# Substitutions in a minibinder against a Neisseria GntR family regulator

The surface covered by this binder was a helical face of a GntR family transcriptional regulator from Neisseria. It combined exposed leucine and aromatic side chains with small polar serines and several acidic residues. The binder was a 92-residue miniprotein that met this face with its second and third helices.

Target sequence: MKEFPDLEKRLIMLEVAVQDLEDRSLADSFVLSWLLQRITRQEPTSIEQVRSFLQAQAKTFEPDSVQREHLESLLELVESAQELA

Starting binder sequence: NNEEAREEALDRVEDALDIAKKAQQEVEEDEEIDDEDKRKIKKLLLKVLEIHINQVKRTIEKNPDLTPQVLASIISRLANTVQKTIDAVDAV

A model of the two together, with the target as the first chain:
Amino acid sequence: MKEFPDLEKRLIMLEVAVQDLEDRSLADSFVLSWLLQRITRQEPTSIEQVRSFLQAQAKTFEPDSVQREHLESLLELVESAQELA
Amino acid sequence: NNEEAREEALDRVEDALDIAKKAQQEVEEDEEIDDEDKRKIKKLLLKVLEIHINQVKRTIEKNPDLTPQVLASIISRLANTVQKTIDAVDAV
Repeated sequence: MKEFPDLEKRLIMLEVAVQDLEDRSLADSFVLSWLLQRITRQEPTSIEQVRSFLQAQAKTFEPDSVQREHLESLLELVESAQELA
Repeated sequence: NNEEAREEALDRVEDALDIAKKAQQEVEEDEEIDDEDKRKIKKLLLKVLEIHINQVKRTIEKNPDLTPQVLASIISRLANTVQKTIDAVDAV
């Protein structure tokens, strides 16, 4: 298995990049959780507008698309914040 | 083989989901959390984890051709996310 040294290096680099992106995404989600809790408490009408916007944006993408799936995940998080309020 | 690796990976996903759900219950029942805002933030962080675990599950299910090596990498990253999220919950 020595005929692909550049390929192995590229695969390692991709694994590092994927881990880095996942770590950054997780950190963003932590901040989002703090902000959602604060906004839901202080401005419940504003959070309902965010929920409606996310729902509408998700519908503009195809049902199996990554974009729609991610927007629906964000919608789930917003709705969870509303339920906890 | 690939089928065994997929079954093992999905078992690890279910283990992670059980961990997330048990942590959610522990936060709900924790009488030493005296700040309701703190409890809500902990619950939202655990919801982030639950959503992520379900996304990993869907990724494995949608891609039947994943090799055992790729599946092991996915599960290793999942374990990292579980631990980092639990640590974040504890830090609130």

All structures described here were modeled, and the binding outcomes were predicted from them rather than measured. Each variant was made from the running best, initially the starting design, and compared with it.

## 1. K84Y

K84Y, in helix 3 of the binder, was predicted to diminish binding. The lysine had formed a salt bridge with target D23, a charge pairing that neutral tyrosine cannot reproduce. Its loss was a plausible cause, although the modeled arrangement was too uncertain to assign any contacts to the tyrosine. K84 was retained.

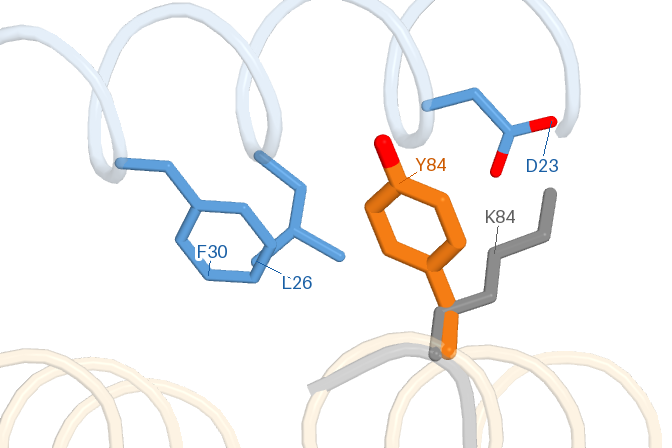
K84Y is shown with the old side chain in gray, the new one in orange, and target D23, L26 and F30 in blue. In every panel, a dashed line is a polar contact in that particular model; the description keeps to bonds found in a majority of the models.

## 2. R6K

Predicted binding was essentially unchanged by R6K in helix 1. Neither arginine nor lysine made a consistent contact with the target. The exchange preserved a positive charge outside the interface, which probably explained its lack of effect, and it was not kept.

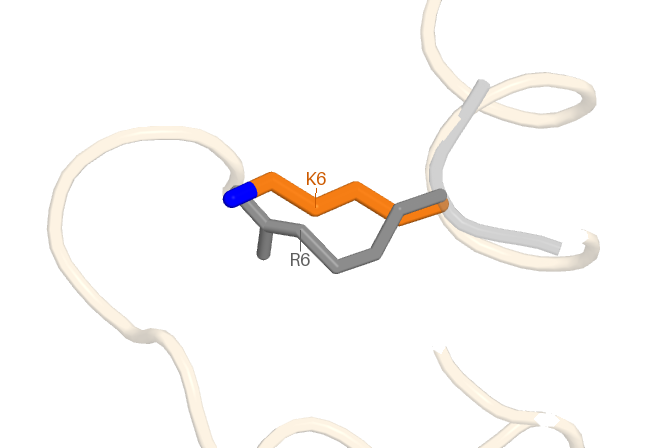
R6K is shown with no target residue near enough to draw.

## 3. A23L

A23L, also in helix 1, left predicted binding about the same. Leucine offers more nonpolar surface than alanine, but neither residue engaged the target steadily, so the extra surface apparently had nothing to bury at the interface. The starting design remained the running best.

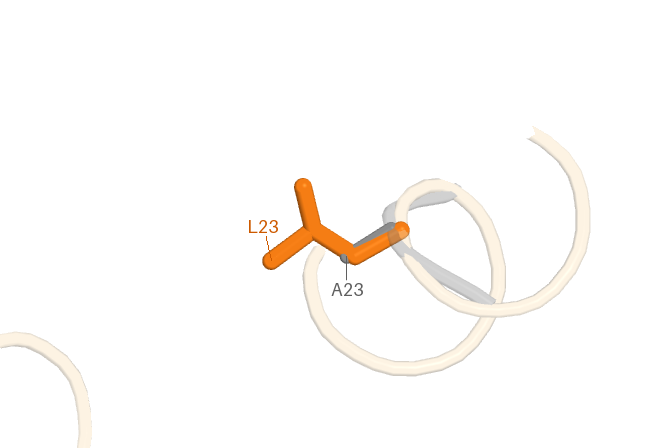
A23L appears without target residues, as none lay close by.

## 4. I51V

Shortening a helix 2 side chain with I51V was predicted to diminish binding. Isoleucine had rested against target S73, E76 and L77, whereas valine reached only the first two. The two amino acids differ by one methylene group, and the result suggested that this extra reach toward the hydrophobic L77 mattered. The binder kept I51.

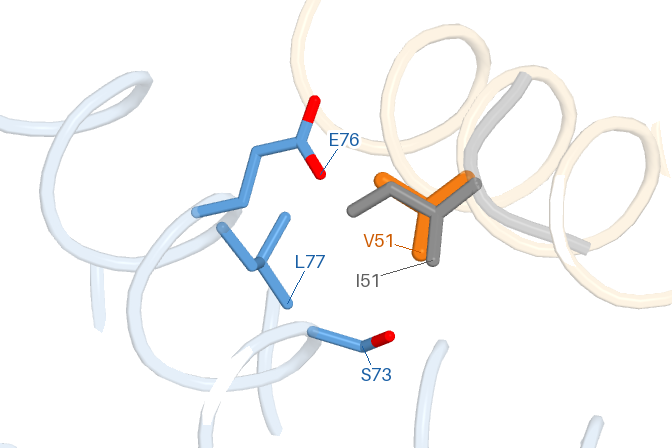
I51V is shown beside target S73, E76 and L77.

## 5. I51R

At the same position, I51R was predicted to diminish binding sharply. Where isoleucine had fitted against target S73, E76 and L77, arginine gave no reliably modeled arrangement. The nearby acidic E76 might have seemed a suitable partner, but a long, charged side chain probably could not replace compact nonpolar packing. The substitution was discarded.

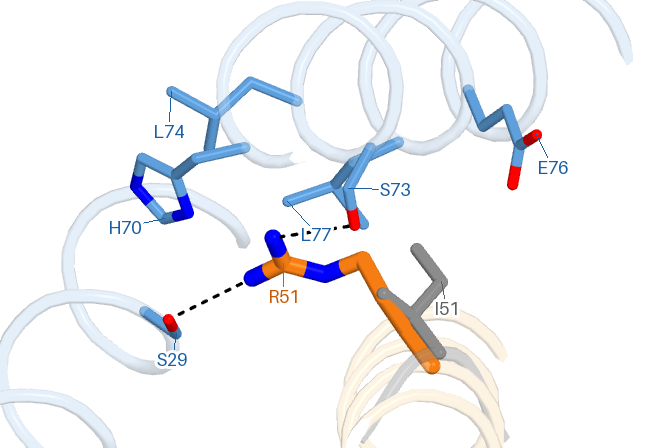
I51R is shown among target S29, H70, S73, L74, E76 and L77.

## 6. H52R

H52R, one position along helix 2, was predicted to boost binding. Histidine had made no lasting contact with the target. Arginine formed hydrogen bonds to the backbone of target S25 and the side chains of S25 and S29, while lying against S25 and L26.

Its length and multiple hydrogen bond donors probably allowed it to engage polar groups that histidine had left unused. Although binder I51 lost its contact with target S73, this variant became the running best.

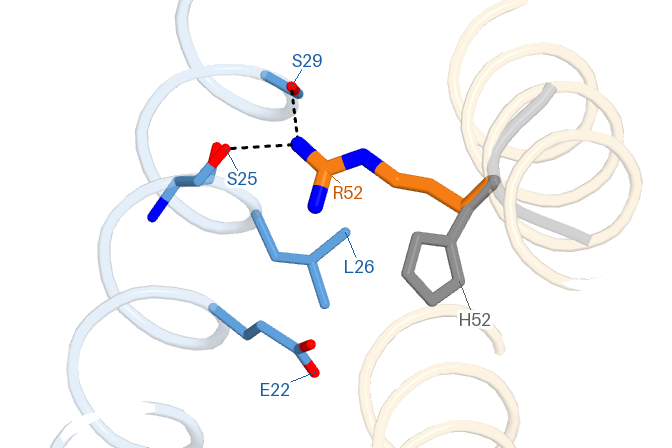
H52R is shown with target E22, S25, L26 and S29.

## 7. L44F

Binding was predicted to diminish greatly with L44F in helix 2. Both leucine and phenylalanine contacted target S33, Q37, S80, A81 and L84, but in the variant binder D37 and I41 lost their contacts with target Q37, including a hydrogen bond from D37. The larger, rigid ring may have crowded a site that leucine already filled, disturbing its neighbors. L44 stayed in place.

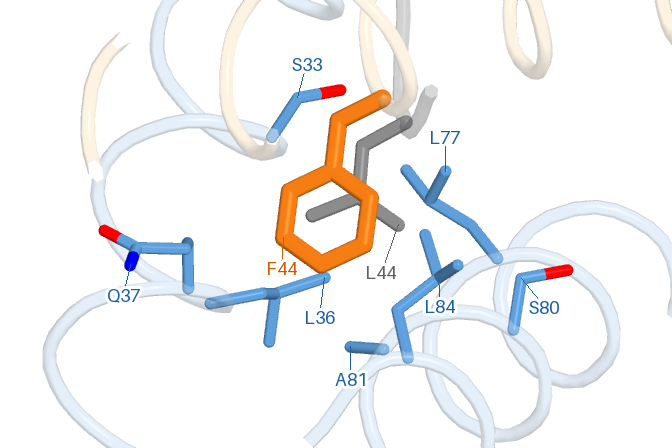
L44F is shown among target S33, L36, Q37, L77, S80, A81 and L84.

## 8. I41L

The helix 2 substitution I41L made little difference to predicted binding. Isoleucine had touched target W34 and Q37, and its differently branched isomer touched S33 and W34. Binder D37 exchanged its side-chain hydrogen bond and packing with target Q37 for a backbone hydrogen bond, while binder V92 lost contact with target W34. These shifts appeared to balance, and the variant was not adopted.

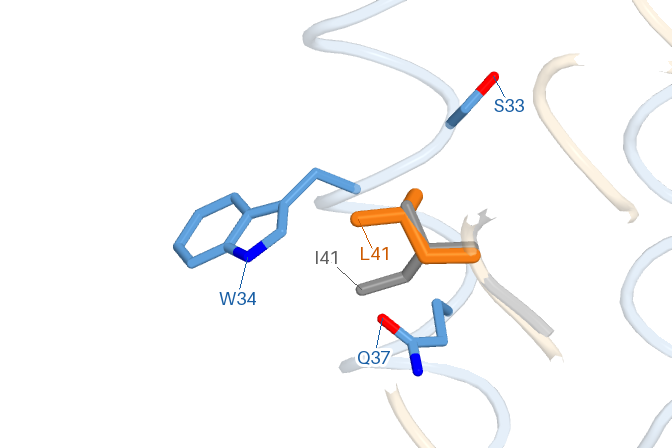
I41L is shown next to target S33, W34 and Q37.

## 9. Q55D

With Q55D in helix 2, predicted binding held roughly steady. Glutamine had formed a hydrogen bond to target S73, which the shorter aspartate only grazed. Neither that particular bond nor the added negative charge seemed to count for much, and the running best was unchanged.

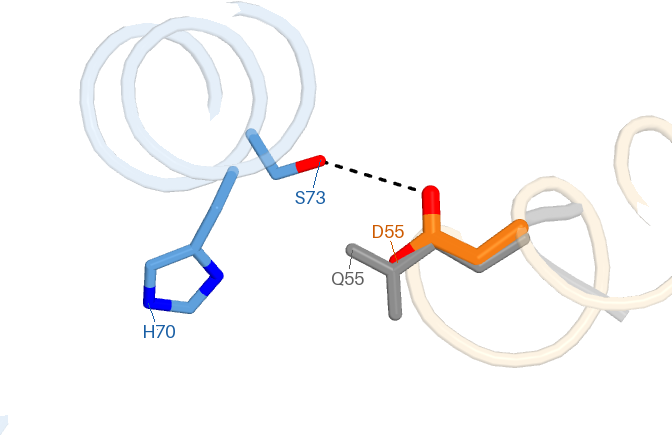
Q55D is shown near target H70 and S73.

## 10. R52F

Replacing the recently introduced arginine through R52F was predicted to diminish binding. The hydrogen bonds to target S25 and S29 disappeared, along with the packing against S25 and L26, and phenylalanine found no stable partner. Binder I51 regained target S73, but binder R77 stopped packing against target E22 and binder N80 lost a hydrogen bond to target D23.

Taken with the histidine comparison, this suggested that position 52 needed hydrogen bond donors on a long side chain, and that bulk alone was insufficient. R52 was retained.

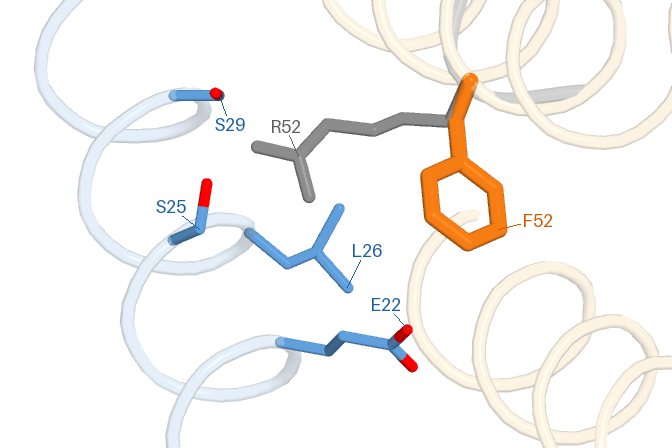
R52F is shown facing target E22, S25, L26 and S29.

## 11. D37A

D37A, early in helix 2, had no appreciable effect on predicted binding. Aspartate had formed salt bridges with target R38 and R41, and had both packed against and hydrogen bonded to target Q37. Alanine merely brushed Q37 and R41. Polar interactions compete with hydration, so these may have contributed little net benefit, though the contacts alone did not explain the tolerance. The substitution was set aside.

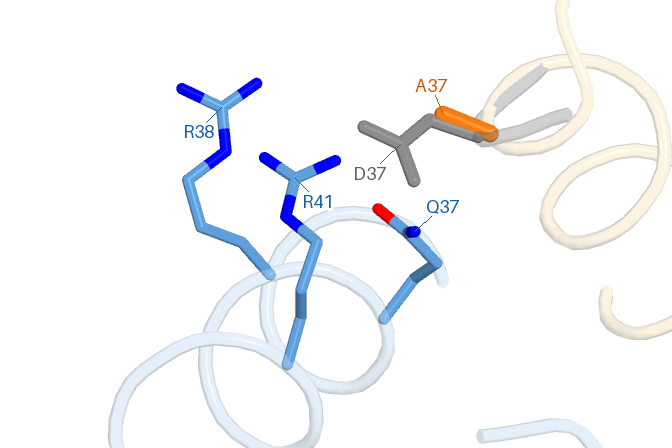
D37A is shown alongside target Q37, R38 and R41.

## 12. K40A

K40A, a turn farther along helix 2, was predicted neither to boost nor to diminish binding noticeably. Lysine had leaned on target L84, while alanine contacted target Q37 instead. One modest contact may have compensated for the other, and the running best kept K40.

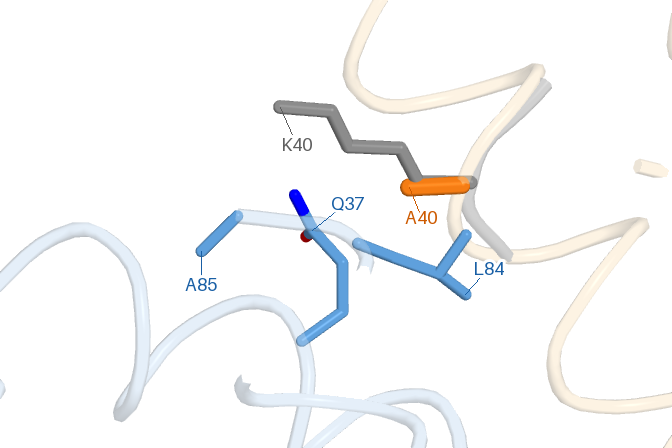
K40A is shown with target Q37, L84 and A85.

## 13. K43V

The variant carrying K43V in helix 2 showed diminished predicted binding. Valine preserved the contact with target L84, but binder K47, one turn away, lost its salt bridge to target E76 and its packing against E76 and L77. The cost therefore seemed indirect. Valine branches close to the backbone and suits helices less well than lysine, which may have altered the local geometry. K43 was kept.

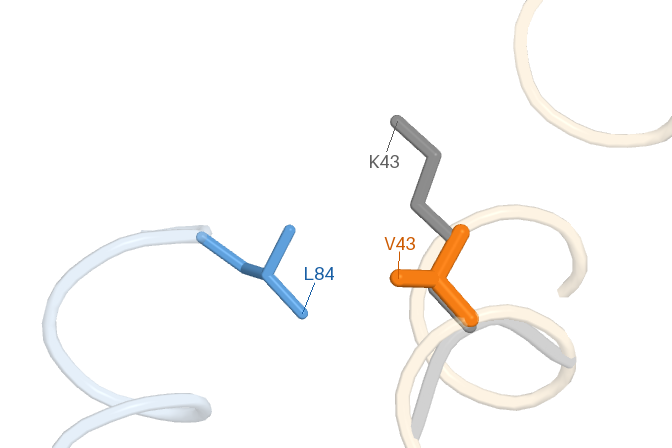
K43V is shown beside target L84.

## 14. I41L+Q55R

Together, the helix 2 substitutions I41L+Q55R were predicted to boost binding. Leucine again shifted from target W34 and Q37 to S33 and W34. Arginine replaced the glutamine's hydrogen bond to target S73 with only glancing contacts to H70 and S73. Packing was also lost between binder D37 and target Q37, and between binder V92 and target W34.

Because I41L alone had been neutral in the same background, the gain probably depended on Q55R, either by itself or in combination with L41. The modeled contacts did not show why. Both substitutions joined H52R in the running best.

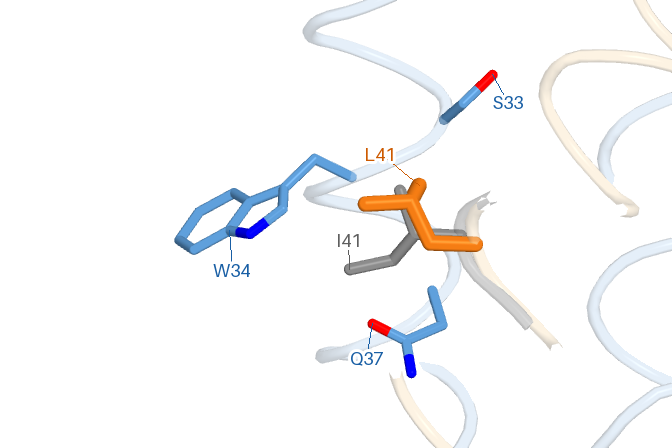
I41L, one of the paired substitutions, is shown with target S33, W34 and Q37.

## 15. I51Y+R77T

I51Y+R77T, which altered helices 2 and 3, was predicted to diminish binding severely. Binder I51 had packed against target E76 and L77, but tyrosine scarcely met E76, and binder K47 lost its contacts with both. Binder R77 had formed salt bridges to target E15 and E22 while lying across V18, Q19 and E22. Threonine kept contact with Q19 and E22 and hydrogen bonded to Q19, but supplied no charge.

A new salt bridge from binder R52 to target E22 and a contact from binder N80 to target Q19 did not compensate. Poorer packing and lost charge pairing were both plausible causes, but their shares could not be separated. Neither substitution was carried forward.

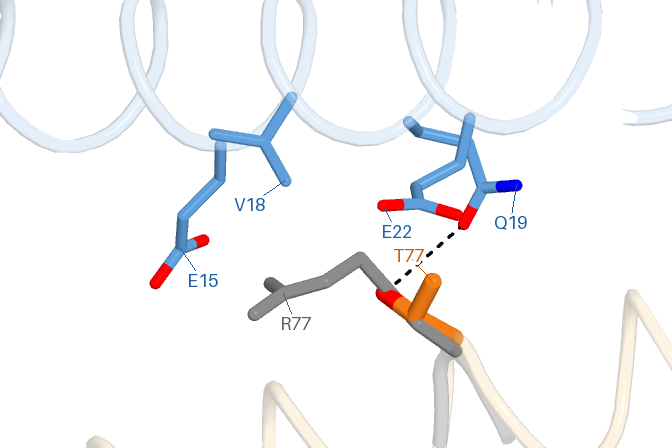
R77T is shown with target E15, V18, Q19 and E22.

## 16. N80R

Predicted binding stayed about level after N80R in helix 3. The asparagine's hydrogen bond to target D23 gave way to a salt bridge, and arginine also lay against target Q19. However, binder K84 lost its own salt bridge to D23 and settled against target L26. One positive residue had apparently displaced another from the same partner, and N80 was retained.

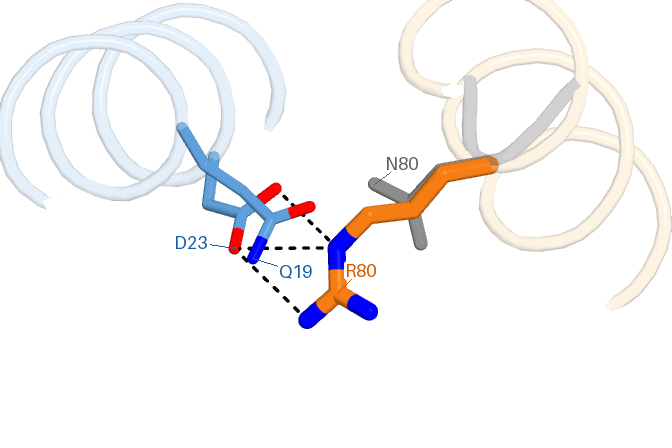
N80R is shown near target Q19 and D23.

## 17. L45Y

Introducing L45Y in helix 2 was predicted to boost binding. Leucine had contacted only target F30, whereas tyrosine lay against both F30 and S33. An aromatic ring with a polar tip plausibly suited this boundary between a phenylalanine and a serine. No hydrogen bond was seen from the tyrosine, so broader packing was the likelier explanation. The substitution was kept.

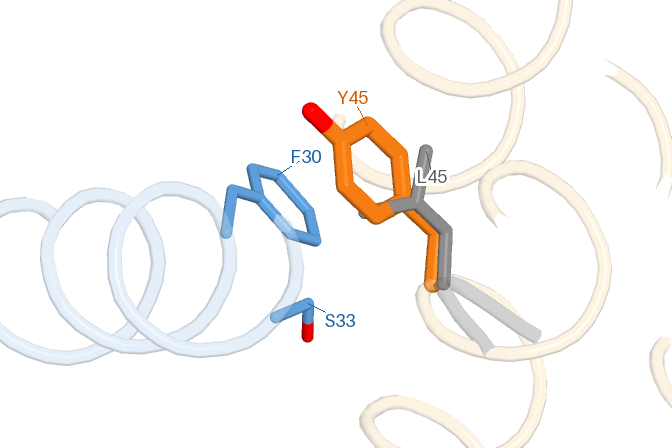
L45Y is shown next to target F30 and S33.

## The resulting design and the target's preferences

The best design overall carried I41L+L45Y+H52R+Q55R, a combination predicted to boost binding greatly over the start. In its confidently modeled interface, binder R55 formed hydrogen bonds to target H70 and S73, and binder R58 paired with target E69.

Final binder sequence: NNEEAREEALDRVEDALDIAKKAQQEVEEDEEIDDEDKRKLKKLYLKVLEIRINRVKRTIEKNPDLTPQVLASIISRLANTVQKTIDAVDAV

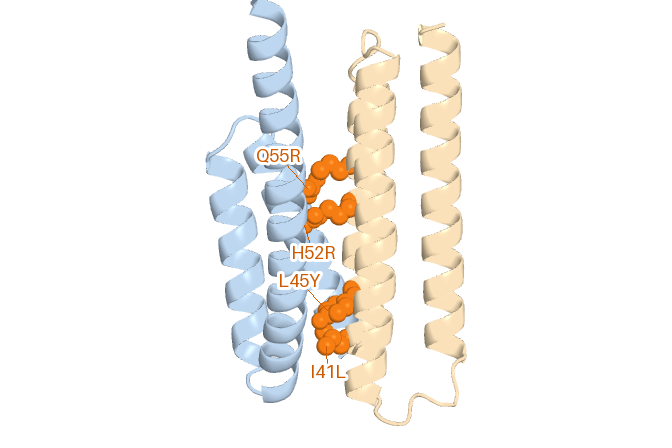
The whole final complex is shown with the target in pale blue, the binder in pale orange, and side chains that differ from the start as orange spheres.

The predictions favored closely fitted packing along binder helix 2: leucine at 44 against target A81 and L84, isoleucine at 51 reaching target L77, and tyrosine at 45 across target F30 and S33. Binder V48, T81, T85 and A88 also covered the target's nonpolar residues, but were never varied.

Around this packing, the predictions favored long, basic side chains. These included arginine at 52 for target S25 and S29, arginine at 55 (tested only alongside L41), lysine at 84 for target D23, and lysine at 43, which seemed to support the pairing of binder K47 with target E76. Keeping binder R77 opposite target E15 and E22 also appeared prudent, although it was never changed alone. Binder positions 37 and 40 tolerated alanine, and the helix 1 substitutions offered nothing.

The changes to avoid, according to the predictions, were phenylalanine at 44 or 52, a shorter or positively charged side chain at 51, valine at 43, tyrosine at 84, and the pair I51Y+R77T.